# Designing a nanobody against TolA

How do you grip a surface that is acidic in one place and greasy right beside it? That is the problem at this site on TolA, a cell envelope integrity protein from an unclassified Mesorhizobium. A helix presents carboxylates, while the neighboring loops offer leucines, prolines and exposed backbone.

Here is the target sequence: MKRAAGLCVIAGAILAGATCQSNAASLNTMDDVGAAIQACWTPPADAGNSTVTLSFSFKRNGTLIGPPRPAAINVTGDAKARQSFVDAAIAAVEDCLPLSFSPALAQGIAGNIFTLQFSSPKQ

And here is the starting nanobody: QLQLVESGGGLVQPGGSLRLSCEASGFLSRLGVVGWYRQAPGKQRELVAFITRDGSTNYADSVKGRFTISRDNAKNTVYLQMNSLRPEDTAIYYCAKLSPRNVTLENTKVGYWGKGTPVTVSS

Structure prediction before any mutation:
Amino acid sequence: MKRAAGLCVIAGAILAGATCQSNAASLNTMDDVGAAIQACWTPPADAGNSTVTLSFSFKRNGTLIGPPRPAAINVTGDAKARQSFVDAAIAAVEDCLPLSFSPALAQGIAGNIFTLQFSSPKQ
Amino acid sequence: QLQLVESGGGLVQPGGSLRLSCEASGFLSRLGVVGWYRQAPGKQRELVAFITRDGSTNYADSVKGRFTISRDNAKNTVYLQMNSLRPEDTAIYYCAKLSPRNVTLENTKVGYWGKGTPVTVSS
């Protein structure tokens, strides 16, 4: 007989808001991965209409195989502004680590190259 | 590749103090959420404190009031100031990069571990 640790279910009732064994950070789809990383994104101030696209690959445990690499850079401003925007995007990916993948996602995502676009808000 | 390197451990008398440091090396530009764990001989590794990217802190009851976690983001370094040390604080201390999602003292996901730095509190 096996019991899930941290039971959240009580007979005839459902407890809302408990920090039960359900891990809300477990990601099931690539859209979930993109959303999780975007939640770590803070655009640099005064970036204008700027974007950067990064490419990167995951290990099954939700960490990176290597550093994220710029695939496209379209940043308003001088070279310093461009580098600052790129660095902020890389930091957003790194700050989010590790991600928690469902077992099925982990098998499908590991080792594949993925891209994600980081945008400043439109003015 | 990311590596975490702890330093500052050693032998200290009861009531003494030590300051541990955790530095990131490799490709990461910043650490994100960092926790200090400890593992005493024959015991499981336990989280004693963590600090978020923006500086919010949490402490296990066993160390609250005696330990202070802090960060210097310019140096990409996290510290654990340990005061009023007791023999039961004897352990190997590890820093770890944690997932920023749903982190609590009871529920964490570690992405990267340090090598550990031993602390011995003895007469």

Every structure and every effect on binding that I describe is computed, not measured. Numbering runs sequentially along each chain, without an antibody scheme. I always identify TolA's residues as the target's; all others are the binder's.

At the outset, the binder's CDR1 loop reaches the target's Leu64 to Pro67 loop and its helical Glu94 and Asp95, while CDR3 lies along target Cys96 to Ser100. Each trial mutates the best design so far.

Trial 1. My prediction is that Arg53 to Lys with Val110 to Tyr greatly weakens binding. Beforehand, Arg53 in CDR2 only grazes target Asp95, and Val110 in CDR3 only grazes target Pro98. The variant cannot be placed reliably on the target, and such faint contacts do not explain the loss. We keep the starting design.

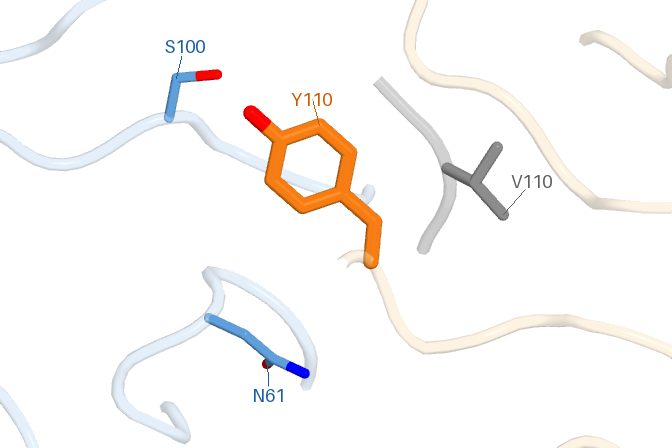
Val110 to Tyr, overlaid on the earlier pose near target Asn61 and Ser100, with the old side chain gray, the new one orange and target residues blue. The close-ups each come from a single predicted structure, whose polar contacts are dashed; the text goes by what most predictions agree on, which may be fewer bonds.

Trial 2. What is modeled here is Ser29 to Arg with Leu105 to Phe, and it appears to enhance binding. In CDR1, position 29 keeps its backbone hydrogen bond to target Glu94 and trades a side-chain hydrogen bond for packing against that residue. Position 105 makes no lasting contact in either form. A positive charge plausibly suits this acidic helix, although neither mutation is tested alone. Both carry forward.

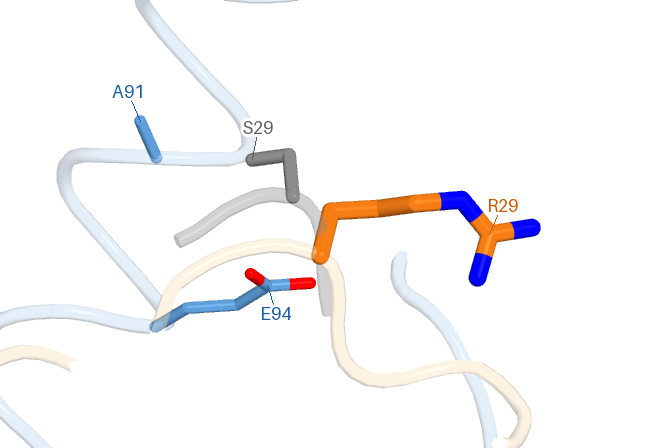
Ser29 to Arg beside target Ala91 and Glu94.

Trial 3. For this binder, Gly32 to Arg with Arg101 to Pro means far worse predicted binding. Gly32 sits at the edge of target Asp95, and Arg101 brushes target Ala36, Cys96 and Leu99. No dependable pose emerges afterward. Arginine may crowd position 32, or proline may distort CDR3, but I cannot separate the two.

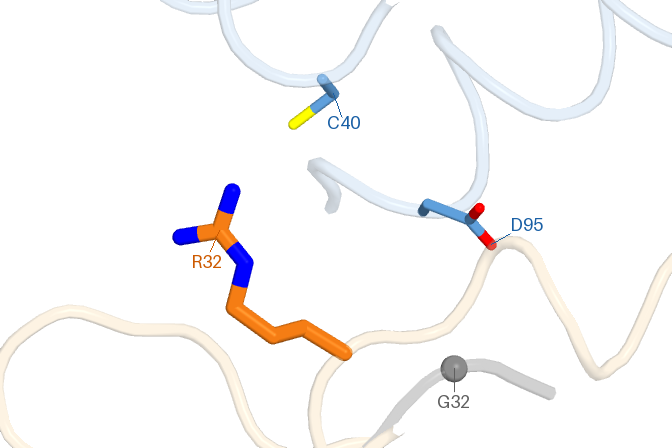
Gly32 to Arg, overlaid on the earlier pose, with target Cys40 and Asp95.

Trial 4. I expect Phe27 to Gln with Arg101 to Leu to weaken binding sharply. The Phe27 ring in CDR1 rests on the target's Leu64, Ile65, Gly66 and Pro67, while Arg101 is only lightly engaged. The variant has no trustworthy placement. A flexible polar amide is probably a poor substitute for that ring, though the lost charge at 101 could also matter.

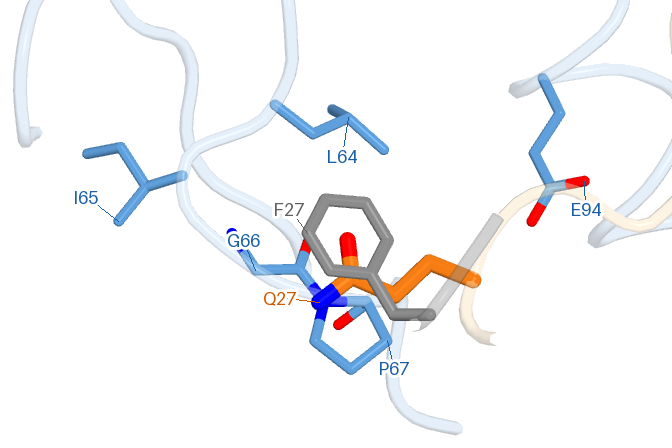
Phe27 to Gln, overlaid on the earlier pose, with target Leu64 to Pro67 and Glu94.

Trial 5. Here we model Ser99 to Gly with Arg101 to Pro, and the pair appears to impair binding severely. Ser99 lies against target Pro98 and hydrogen-bonds to its backbone; afterward, the binder's position is uncertain. Glycine loosens a backbone and proline constrains it, so CDR3 may change shape. Both variants carrying Pro101 fare badly, which casts suspicion on the proline without isolating it.

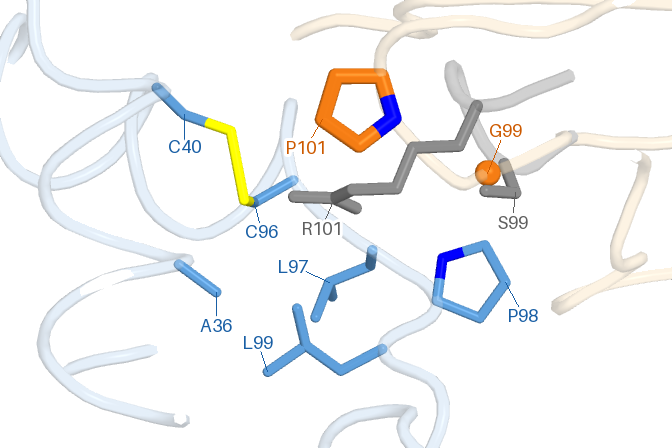
Ser99 to Gly and Arg101 to Pro, with target Ala36, Cys40 and Cys96 to Leu99.

Trial 6. With Phe27 to Met and Arg101 to Met, the nanobody is predicted to bind worse. Of the target loop that the ring covers, Met27 reaches only Pro67. Met101 settles against target Ala36, while Arg30 loses its backbone hydrogen bond to target Glu94. My inference is that being hydrophobic is not enough at 27, and that a broad, flat face helps.

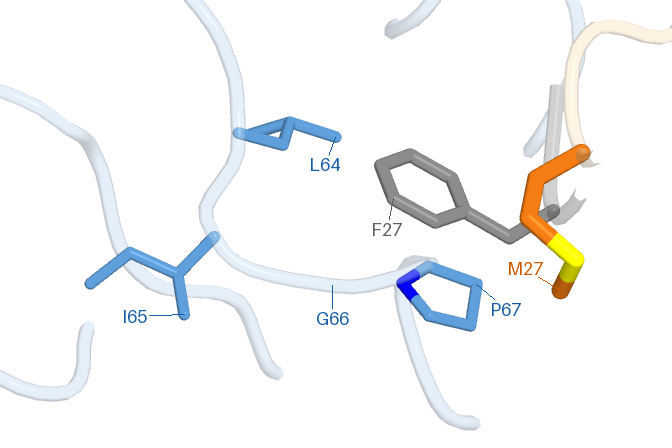
Phe27 to Met beside target Leu64, Ile65, Gly66 and Pro67.

Trial 7. My prediction is that Phe27 to Asn with Arg30 to Ser weakens binding greatly. Asn27 likewise retains only Pro67 of the target loop. Ser30 still touches target Ala91 and keeps the backbone hydrogen bond to target Glu94, but the salt bridge to target Asp95 becomes an ordinary hydrogen bond. Packing and charge pairing diminish together, and either could account for the drop.

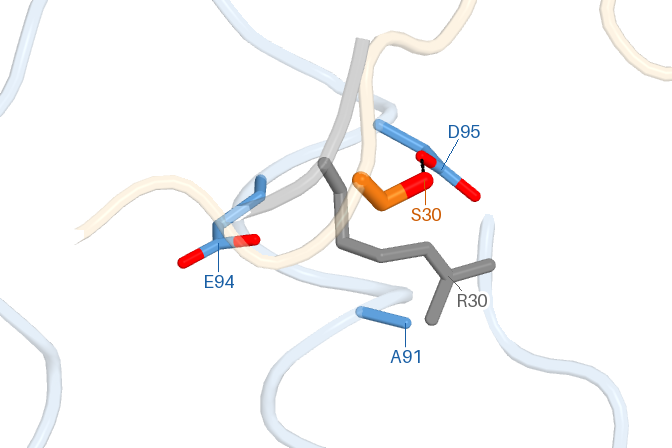
Arg30 to Ser, with the old binder overlaid on the new pose, near target Ala91, Glu94 and Asp95.

Trial 8. The modeled change is Arg53 to Trp with Ser99 to Thr, and it appears to damage binding badly. In the best design so far, Arg53 leans on target Asp95 and Ser99 bonds to the backbone of target Pro98. The variant yields no reliable arrangement. A bulky indole beside a carboxylate, or an extra methyl at 99, might fit poorly.

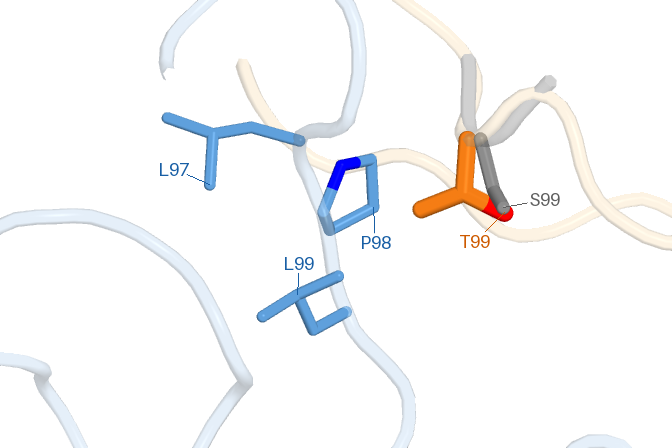
Ser99 to Thr, overlaid on the earlier pose, with target Leu97, Pro98 and Leu99.

Trial 9. Phe27 to Ile with Gly32 to Ala makes the nanobody bind far worse, by the computation. Ile27 leaves the target's loop for its helical Ile90, and Ala32 presses on target Asp95. Lys97 gains contacts, but Arg29 and Arg30 both lose their backbone hydrogen bonds to target Glu94. The new contacts apparently cannot make up for unseating CDR1.

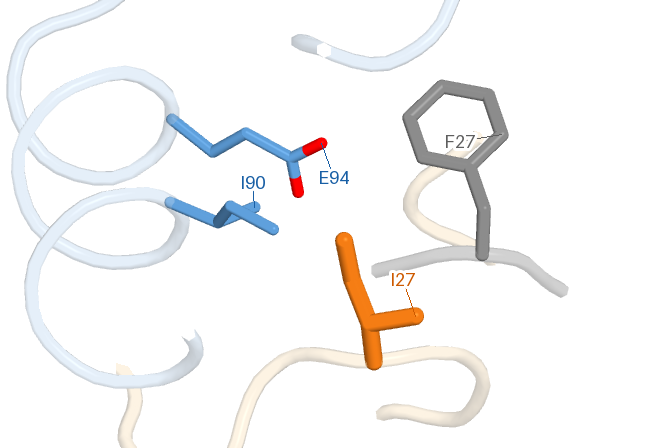
Phe27 to Ile, with the old binder overlaid on the new pose, near target Ile90 and Glu94.

Trial 10. I expect Arg29 to Ser with Ser99 to Gly to weaken binding a great deal. Ser29 now only skims the helix, and neither it nor Arg30 makes the backbone hydrogen bond to target Glu94. Gly99 gives up serine's hydrogen bond and packing with target Pro98. The loosened hold on the helix is a plausible cause, though this pair alone cannot settle it.

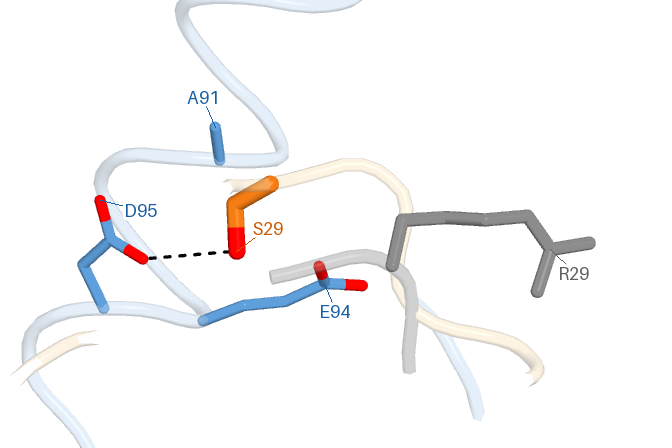
Arg29 to Ser, with the old binder overlaid on the new pose, near target Ala91, Glu94 and Asp95.

Trial 11. What is modeled now is Phe27 to Trp with Arg53 to Asn, and it appears to enhance binding. Trp27 lies across target Leu64, Gly66 and Pro67, consistent with this loop favoring an aromatic face. Asn53 largely withdraws from target Asp95. Meanwhile, Arg30 adds packing against target Glu94, and Arg101 hydrogen-bonds to the backbone of target Cys96 and Pro98. The credit belongs to the pair, and both carry forward.

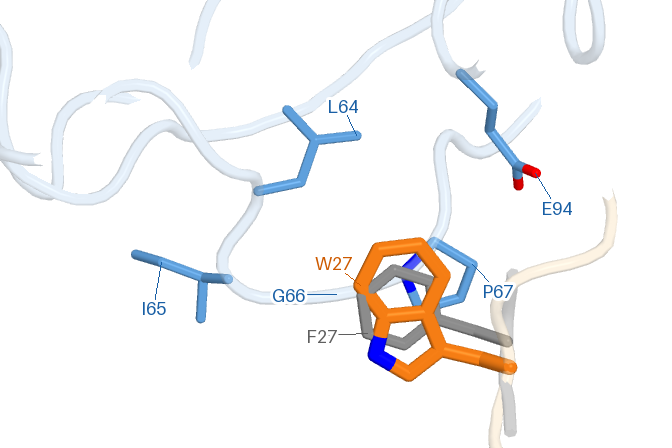
Phe27 to Trp, with target Leu64 to Pro67 and Glu94.

Trial 12. For this binder, Arg30 to Leu with Tyr112 to Val means much poorer predicted binding. Arg30 stretches along the helix and forms a salt bridge with target Asp95, while Tyr112 contacts target Thr63 and bonds to the backbone of target Leu64. The variant cannot be positioned with confidence. Neither replacement has a polar side chain, so losing those interactions is a reasonable explanation.

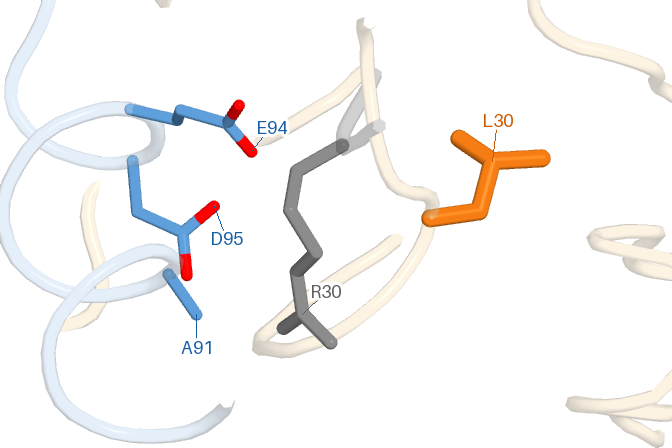
Arg30 to Leu beside target Ala91, Glu94 and Asp95.

Trial 13. My prediction is that Leu98 to Ile with Ser99 to Gly strengthens binding. Position 98 only brushes target Leu97 and Pro98, before and after. Gly99 loses the hydrogen bond to target Pro98, and Arg101 loses its bonds to target Cys96 and Pro98. These contacts do not explain the gain, but evidently Ser99 is dispensable in this setting. Both mutations carry forward.

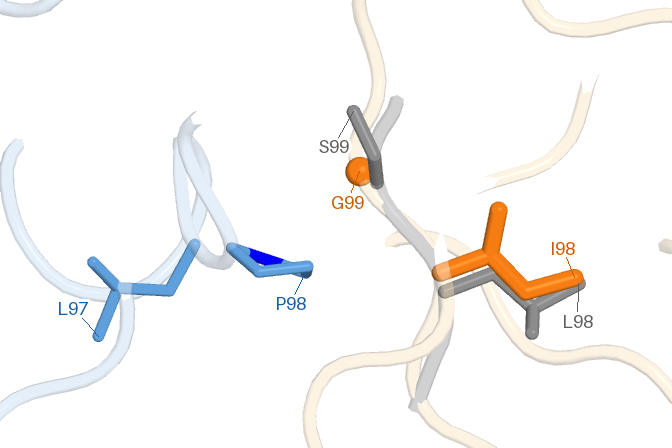
Leu98 to Ile and Ser99 to Gly beside target Leu97 and Pro98.

Trial 14. Here we model Trp27 to Phe with Arg29 to Ser, and it appears to impair binding severely. Phe27 touches the same target residues as tryptophan. Arg29, however, by now forms a salt bridge with target Asp87 and rests on target Ile90; serine reaches neither, though it hydrogen-bonds to target Glu94. Arg30 also loses some packing. Together with trial 10, this suggests that arginine's length and charge matter, although the smaller ring may contribute.

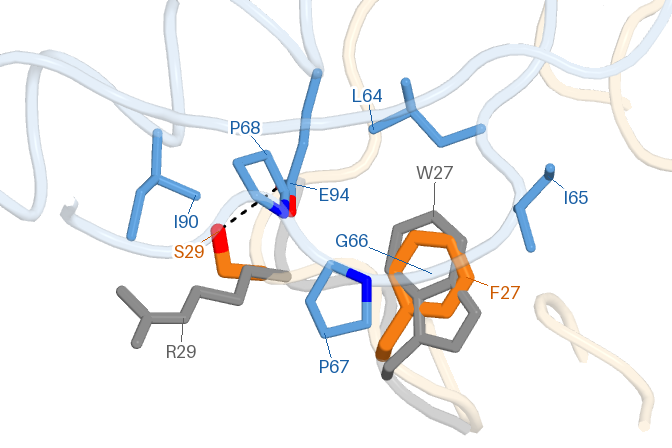
Trp27 to Phe and Arg29 to Ser, with target Leu64 to Pro68, Ile90 and Glu94.

Trial 15. With Lys109 to Pro and Gly111 to Ala, the nanobody is predicted to bind worse. Lys109 in CDR3 runs along target Pro98, Leu99 and Ser100 and bonds to the backbone of target Asn61. Proline keeps only the contact with target Pro98. Ala111 gains packing against target Leu97 and Pro98, but that seemingly cannot replace lysine's reach, and Arg30 and Lys97 lose some packing too.

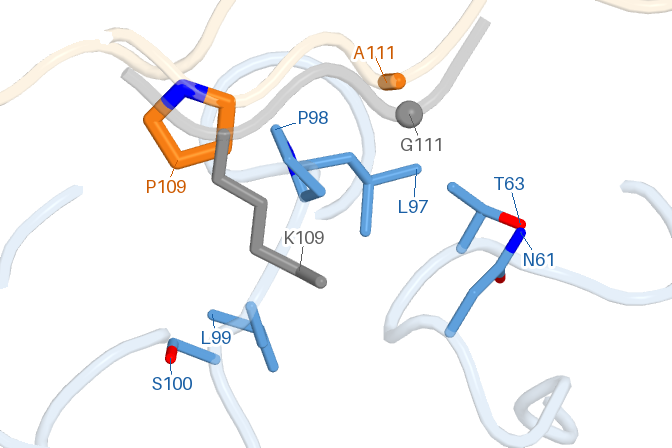
Lys109 to Pro and Gly111 to Ala, with target Asn61, Thr63 and Leu97 to Ser100.

Trial 16. I expect Pro100 to Arg with Val110 to Tyr to weaken binding greatly. Pro100 sits against target Cys96, whereas Arg100 contacts target Cys40 and Asp95, bonding backbone to backbone with the latter. Tyr110 reaches target Asn61. The whole pose shifts, and Arg30 loses its salt bridge to target Asp95, a cost that probably outweighs the new contacts.

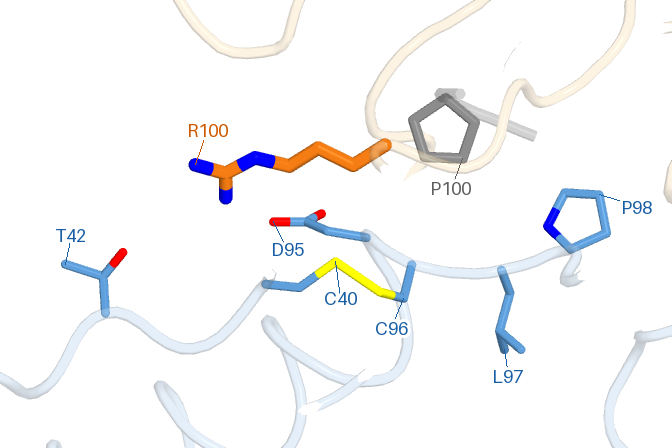
Pro100 to Arg, with target Cys40, Thr42 and Asp95 to Pro98.

The best design overall is therefore the one from trial 13, which is predicted to bind far better than the start, with a confidently modeled interface. It carries Phe27 to Trp, Ser29 to Arg, Arg53 to Asn, Leu98 to Ile, Ser99 to Gly and Leu105 to Phe.

Here is its sequence: QLQLVESGGGLVQPGGSLRLSCEASGWLRRLGVVGWYRQAPGKQRELVAFITNDGSTNYADSVKGRFTISRDNAKNTVYLQMNSLRPEDTAIYYCAKIGPRNVTFENTKVGYWGKGTPVTVSS

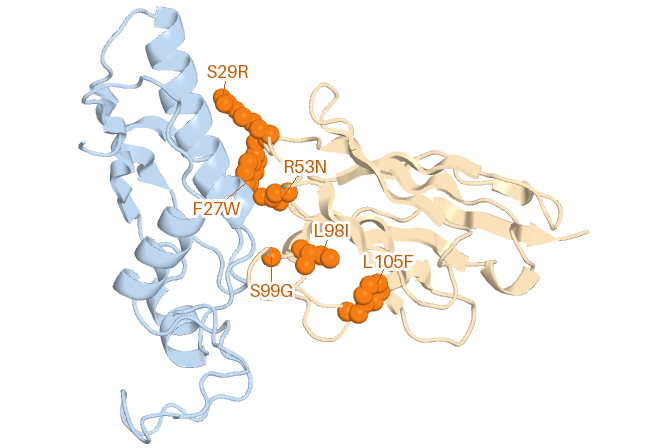
The whole final complex, with the target pale blue, the binder pale orange and side chains that differ from the start as orange spheres.

So what does this target want? Bearing in mind that every mutation comes with a partner, the predictions favor a broad aromatic residue at 27, lying on the target's Leu64 to Pro67 loop. They favor arginines at 29 and 30, pairing with target Asp87 and Asp95 while their backbones hold target Glu94. In CDR3, the favored design keeps Lys97 by target Glu94 and Leu97, Pro100 on target Cys96, the long Lys109 along target Pro98 to Ser100, and Tyr112 on target Thr63. It also has isoleucine and glycine together at 98 and 99, and retains Arg101, now against target Ala25.

The predictions disfavor variants that put a nonaromatic residue at 27, remove the arginines at 29, 30 or 101, enlarge Gly32, or introduce proline at 109 or tyrosine at 110. Above all, they caution against gaining new contacts at the expense of CDR1's hold on the acidic helix.